Side-chain swaps in a nanobody against ThiS

The target is the bacterial sulfur carrier protein ThiS.

Target sequence: MQIVVNGREMTVAAGATLRQVLDDLGLGEAPVVAEVDGEIIPREQWGGFVLQPQGRVEVVRFVGGG

Starting nanobody, numbered sequentially along the chain: QVQLVESGGGLVQPGGRLRLSCAASGFTFSDFRMQWYRQSPGTERELVAAISASGGRTDYGDSVKGRFTISRDNAKTTVYLEMNSLKPEDTATYYCSAFTPWDSYWGRGTQVTVSS

Computed backbone of the complex, before any changes:
Amino acid sequence: MQIVVNGREMTVAAGATLRQVLDDLGLGEAPVVAEVDGEIIPREQWGGFVLQPQGRVEVVRFVGGG
Amino acid sequence: QVQLVESGGGLVQPGGRLRLSCAASGFTFSDFRMQWYRQSPGTERELVAAISASGGRTDYGDSVKGRFTISRDNAKTTVYLEMNSLKPEDTATYYCSAFTPWDSYWGRGTQVTVSS
């Protein structure tokens, strides 16, 4: 299935979770915030969040953590 | 300067094997999901295989499962596609691609032709 990550299409397996997608992108342990279709999904909920076809994911890195 | 350079394409008989390589430079290779796409004339580009930034997870298109294997070597900044049991329908231009939420890059492609 196709999803959209920061405005870029990404092909993933049907039934992929937000955790799986972010791990595939190397961000599973990174200091990022993830939104899906306008809703912030807390990190502890990423593994239970199943993405839908054409789901819109926005990923933002934390800035100024020092 | 970001570069993705595919190699290893060519003409092969049905049932044959081929190994594609994609040499990457100009970016932090280990941060990127790496992908192989293919496209035949008159068709849309389709995902062949993908490997996570860590290398721990792989995905394949349905038509190539069990026949193709993606791998990466972070020390050589190279991604590979091992292609076995090749069929005429695998004939396409194969593109290497690198993806993060903030950057995406594409190679120029390498031709694979499977023909008697």

Every structure and every change in binding described here comes from a computational model, and none is measured.

Q: What happens with S52L, in the nanobody's CDR2 loop?

A: The calculation strongly disfavors it, and the starting sequence remains the working design. The small serine rests against the target's D24, whereas the leucine variant cannot be placed on ThiS with confidence. A bulky, nonpolar side chain is probably a poor neighbor for that carboxylate.

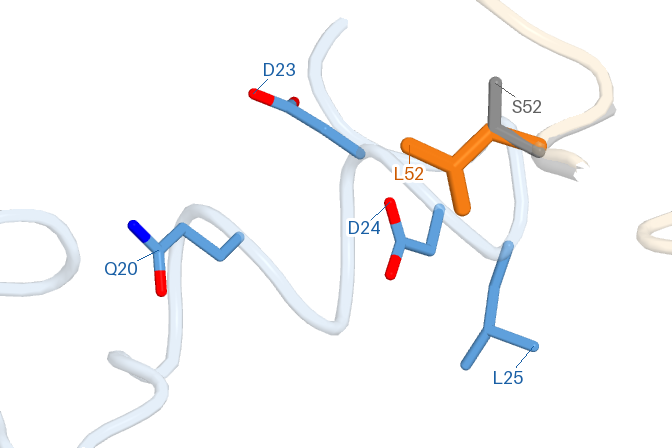
S52L laid onto the earlier design's pose, with the old side chain in gray, the new one in orange and target residues Q20, D23, D24 and L25 in blue. Throughout, dashed lines are the polar contacts of just the one model drawn; only those that persist from model to model count as bonds in the text.

Q: How does W102S, in CDR3, fare?

A: It is predicted to bind far worse and is dropped. The tryptophan lies against target L27, V59 and R61, while its backbone hydrogen-bonds to target R8. With serine, no reliable binding arrangement emerges. Serine has the same backbone groups, so the likely loss is the broad ring that covers those target side chains.

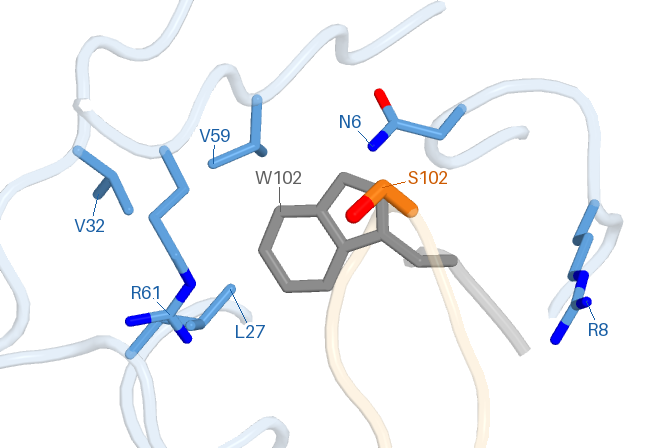
W102S with target residues including R8, L27, V59 and R61.

Q: What does D31G do in CDR1?

A: Predicted binding is worse, so D31 stays. The aspartate only grazes target L25, yet the model cannot settle on a complex once glycine replaces it. So slight a contact does not explain the result, though glycine may make the loop more flexible.

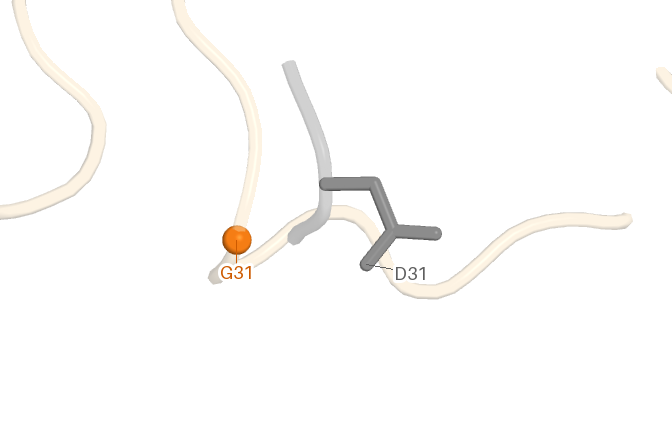
D31G, with no target residue close enough to be drawn.

Q: What about R33L, also in CDR1?

A: This swap is heavily disfavored by the calculation and is not kept. R33 leans on target M10 and L25, hydrogen-bonds to the backbone of target T11 and forms a salt bridge with target D24. Leucine could supply nonpolar contact but neither polar interaction, which may be why its placement becomes uncertain.

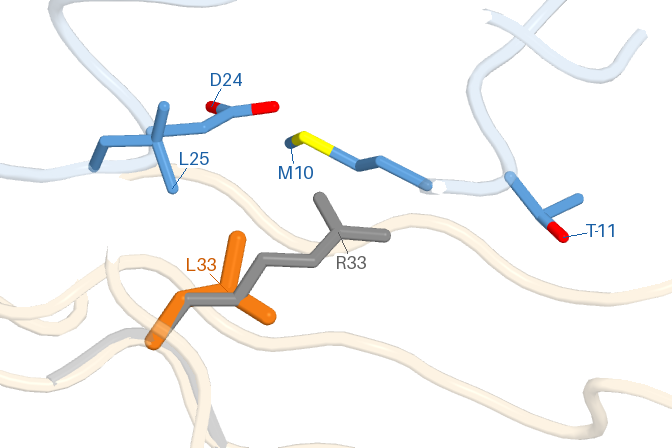
R33L laid onto the earlier design's pose, beside target M10, T11, D24 and L25.

Q: How does the design respond to D103E, in CDR3?

A: It is predicted to bind better, and D103E enters the working design. The swap keeps the negative charge and lengthens the side chain by one carbon. Both residues merely brush target R8, so the contacts offer no clear reason for the gain.

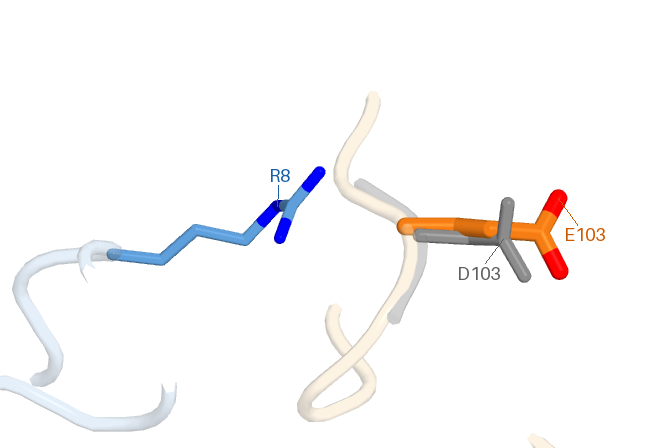
D103E beside target R8.

Q: What comes of S104R, next along CDR3?

A: Predicted binding is about the same, and the working design keeps S104. Serine has only a glancing contact with target R8, while arginine reaches the backbone of target E9 and forms a hydrogen bond. Elsewhere, the salt bridge between binder R33 and target D24 disappears. The gain and the loss may roughly cancel.

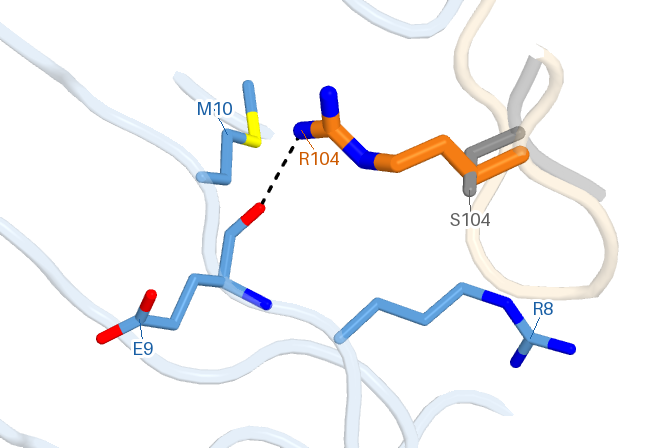
S104R with target R8, E9 and M10.

Q: And if the same position takes an acid, with S104D?

A: The calculation disfavors it by a wide margin, and it is set aside. In place of serine's light touch on target R8, there is no dependable picture of the complex. An acid might seem a natural partner for R8, but target E9 is also nearby and could repel it.

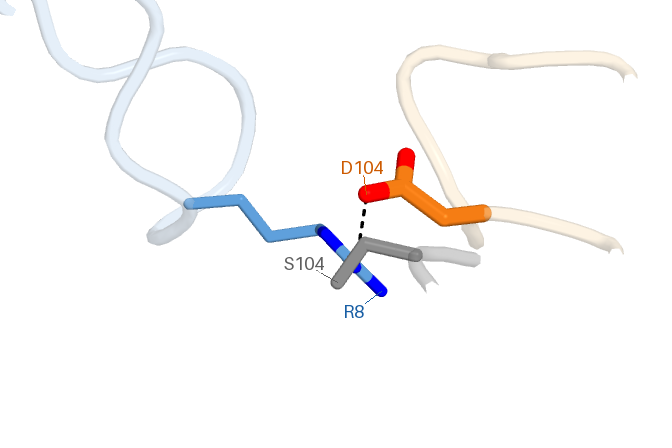
S104D beside target R8.

Q: What is the effect of A53L, in CDR2?

A: The variant is predicted to bind much worse, so alanine stays. The backbone of A53 hydrogen-bonds to the backbone of target D24, holding this part of the loop close to ThiS. Leucine yields no convincing fit, perhaps because its long, forked side chain cannot be accommodated at such close range.

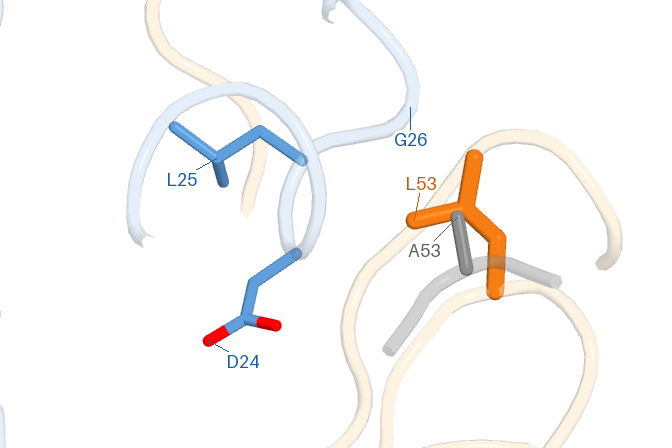
A53L with target D24, L25 and G26.

Q: How does W102Y, which exchanges one aromatic ring system for another in CDR3, turn out?

A: It is strongly disfavored by the calculation, and W102 is retained. Tryptophan spreads across target L27, V59 and R61, but the tyrosine variant has no well-defined position on the target. Together with the serine result, this suggests that the patch needs the size and shape of tryptophan, and that a smaller ring with a polar tip falls short.

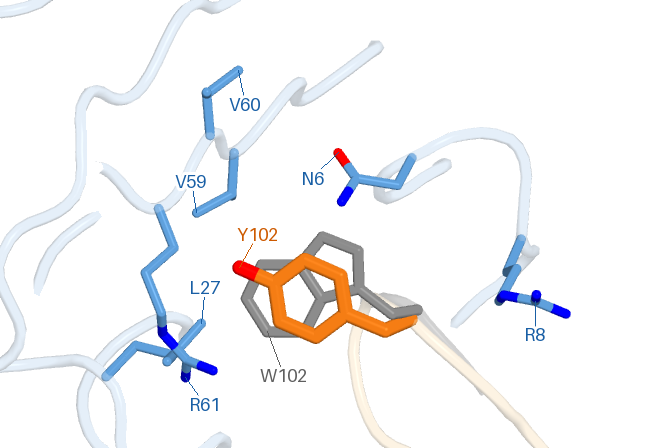
W102Y with target residues including R8, L27, V59 and R61.

Q: What follows from P101L, in CDR3?

A: Predicted binding falls sharply, and the swap is discarded. P101 nestles among target V5, N6, L25, L27 and V59, and its backbone hydrogen-bonds to target N6 and R8. With leucine, the model loses confidence in the complex. Proline's compact ring probably both fits this mostly nonpolar spot and holds the backbone in shape for those bonds.

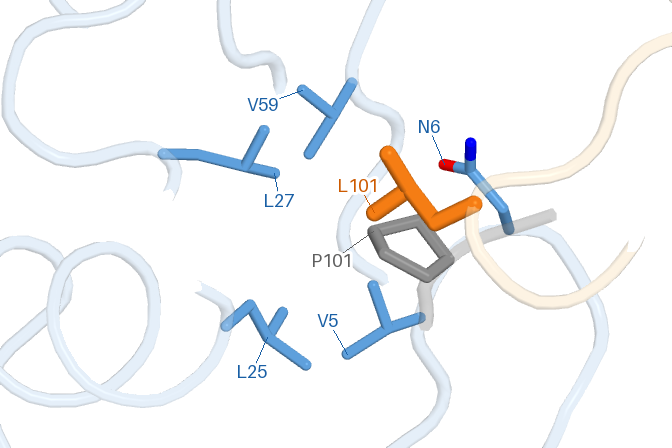
P101L among target V5, N6, L25, L27 and V59.

Q: What does S52D bring to CDR2?

A: It is predicted to bind worse, leaving S52 in place. Aspartate still lies against target D24, as serine does, but binder A53 loses its backbone hydrogen bond to D24 and binder F99 loses contact with target V5. Repulsion between the two acids may shift the nanobody enough to disturb even a different loop.

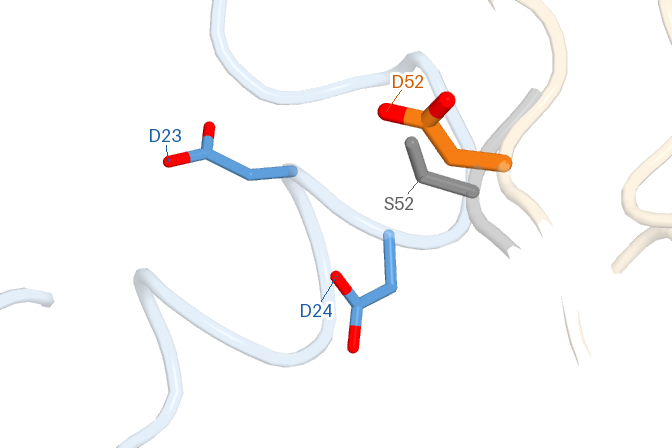
S52D beside target D23 and D24.

Q: How is R33Y, in CDR1, judged?

A: The calculation finds it far less favorable, so arginine remains. The contacts of R33 with target M10, T11, D24 and L25 give way to an uncertain complex. Tyrosine is large and can donate a hydrogen bond, but it lacks arginine's flexibility and charged tip, so bulk alone appears insufficient here.

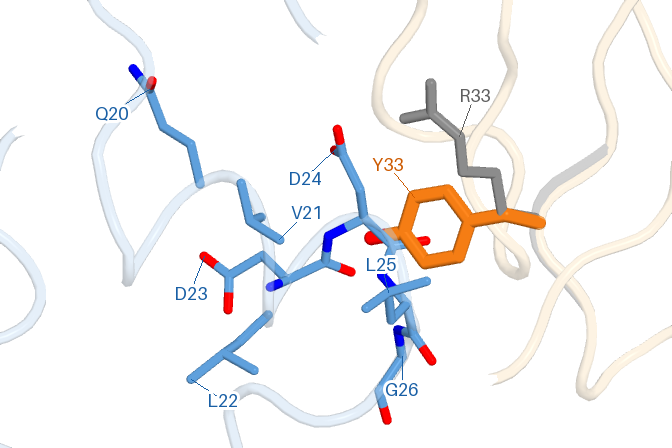
R33Y laid onto the earlier design's pose, with the target stretch from Q20 to G26.

Q: What if that side chain shrinks, with R33S?

A: This variant is predicted to bind worse and is not carried forward. The nanobody sits differently on ThiS, with S33 touching target V60 in place of arginine's partners M10, T11, D24 and L25. The shift suggests that R33 helps determine how the nanobody is oriented.

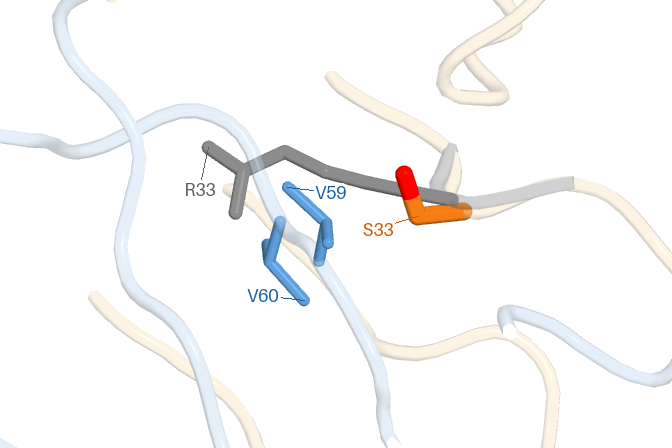
R33S with the old binder laid onto the new pose, near target V59 and V60.

Q: Where does A53V, in CDR2, lead?

A: It is favored by the calculation and joins D103E in the working design. Valine preserves the backbone hydrogen bond with target D24 and adds contact with target L25 and G26. Binder S104 also gains a hydrogen bond to target R8. The short, branched side chain seems to fill space that alanine leaves empty and that leucine would overrun.

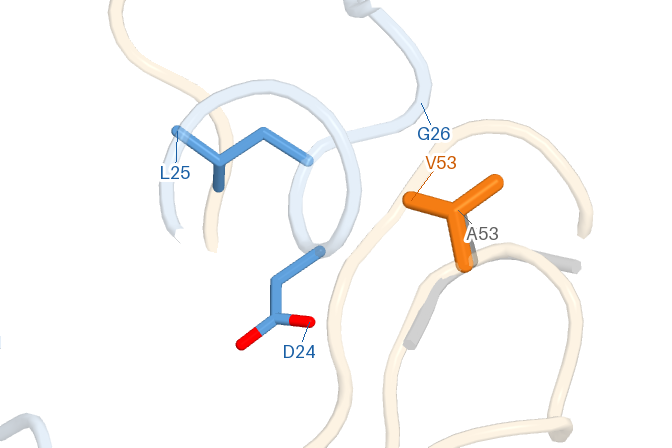
A53V with target D24, L25 and G26.

Q: What does valine do in CDR1, as R33V?

A: Much weaker binding is predicted, and the working design is unchanged. Arginine extends along target M10 and L25 and makes polar links to T11 and D24, while valine leaves the model without a trustworthy fit. Like the other replacements here, it probably cannot match that combination of reach and polar bonding.

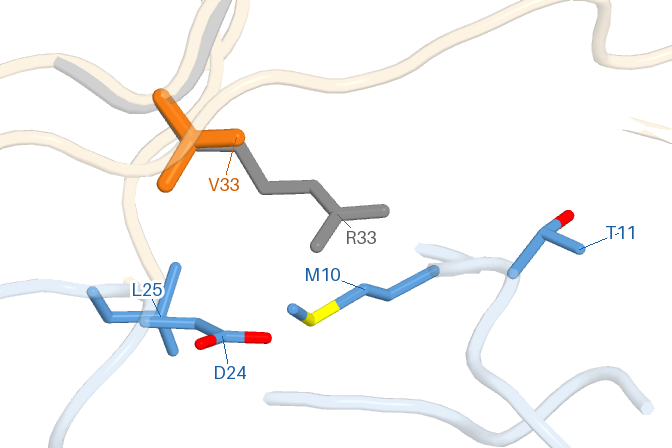
R33V laid onto the earlier design's pose, beside target M10, T11, D24 and L25.

Q: How does S104R fare in CDR3 now that V53 is present?

A: In this round it is predicted to bind better, and the working design takes it on. Serine's hydrogen bond to target R8 is traded for arginine's to the backbone of target E9, and binder R33 again loses its salt bridge with target D24. Only A53V separates this round from the earlier, neutral one, so the value of R104 appears to depend on that background. The contacts do not make clear why.

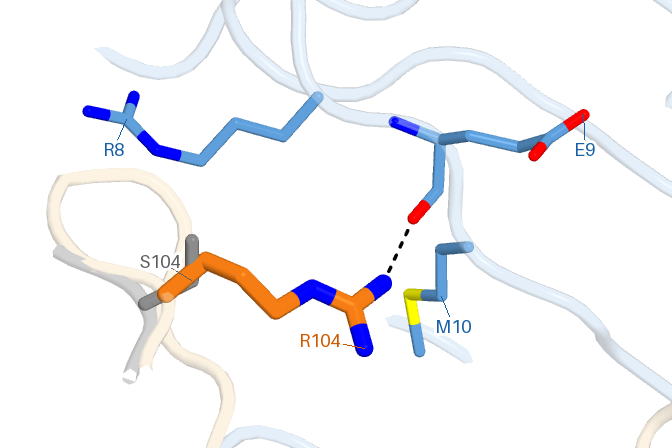
S104R with target R8, E9 and M10.

Q: What is the result of T100Y, in CDR3?

A: It is sharply disfavored by the calculation, and T100 stays. Threonine hardly meets target R8, yet tyrosine leaves the binding arrangement unresolved. Lost contact explains little here. A large ring between binder F99 and P101 may crowd the interface or reshape the loop.

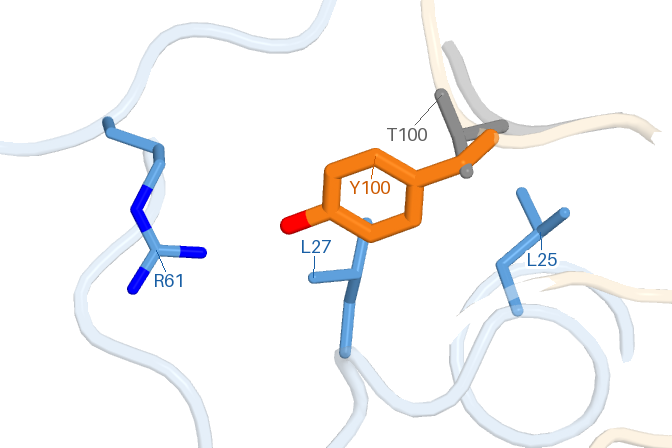
T100Y laid onto the earlier design's pose, near target L25, L27 and R61.

Q: What changes with R104N, in CDR3?

A: The design is predicted to bind worse, so it keeps R104. Arginine's hydrogen bond to the backbone of target E9 is lost, and asparagine only skims target R8. Asparagine can also donate hydrogen bonds, but it is probably too short to make this one.

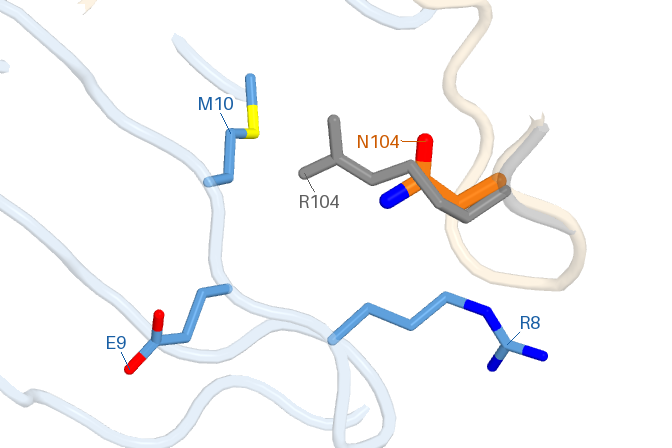
R104N with target R8, E9 and M10.

Q: How does V53I, which adds one carbon in CDR2, come out?

A: The calculation disfavors it heavily, and V53 is kept. Isoleucine makes the same backbone hydrogen bond with target D24 and touches the same L25 and G26, so the contacts do not account for the drop. A tight size limit would fit both this result and the one for leucine.

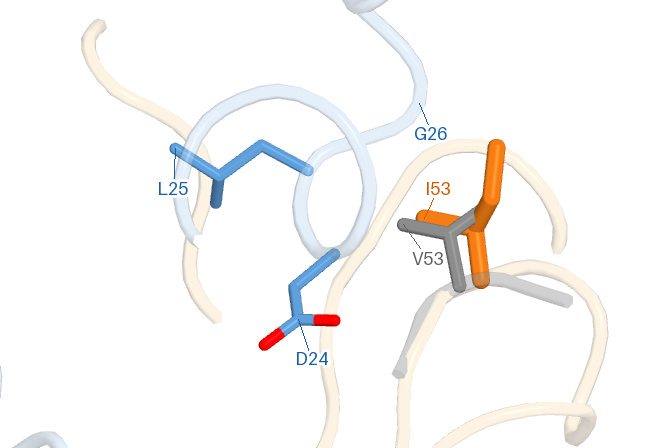
V53I with target D24, L25 and G26.

The best design overall carries A53V+D103E+S104R. It is predicted to bind far better than the starting nanobody, and its interface is modelled with confidence.

Final sequence: QVQLVESGGGLVQPGGRLRLSCAASGFTFSDFRMQWYRQSPGTERELVAAISVSGGRTDYGDSVKGRFTISRDNAKTTVYLEMNSLKPEDTATYYCSAFTPWERYWGRGTQVTVSS

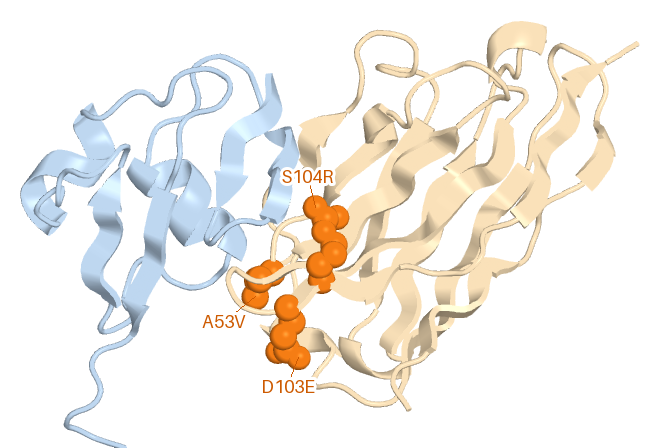
The whole final complex, with ThiS in pale blue, the nanobody in pale orange and the side chains of A53V+D103E+S104R as orange spheres.

Against ThiS, the predictions favor a CDR3 that covers a largely nonpolar patch. Binder F99 lies on target V5, R8, M10 and L25, P101 supplies a compact, rigid ring, and W102 spreads over target L27, V59 and R61, with backbone hydrogen bonds tying the loop to target N6 and R8. Every swap tried at 101 and 102 is strongly disfavored, while the case for F99 rests on its contacts alone.

Around that core, the predictions favor long arginines that reach the target's backbone, R33 to target T11 and R104 to target E9, the latter giving a gain only once V53 is present. The final design lacks the R33 salt bridge, so that residue's packing and hydrogen bond may be what count most. In CDR2, they favor a small, neutral serine at 52 beside target D24, which also pairs with binder R57, and a valine at 53 against target L25 and G26. Glutamate is preferred to aspartate at binder position 103, for reasons the contacts leave open.

The binder changes to avoid, by these predictions, are acids at 52 or 104, leucine at 52, side chains larger than valine at 53, and the loss of R33, P101 or W102. Glycine at 31 and tyrosine at 100 are disfavored too, a reminder that a residue with little direct contact is not necessarily free to change.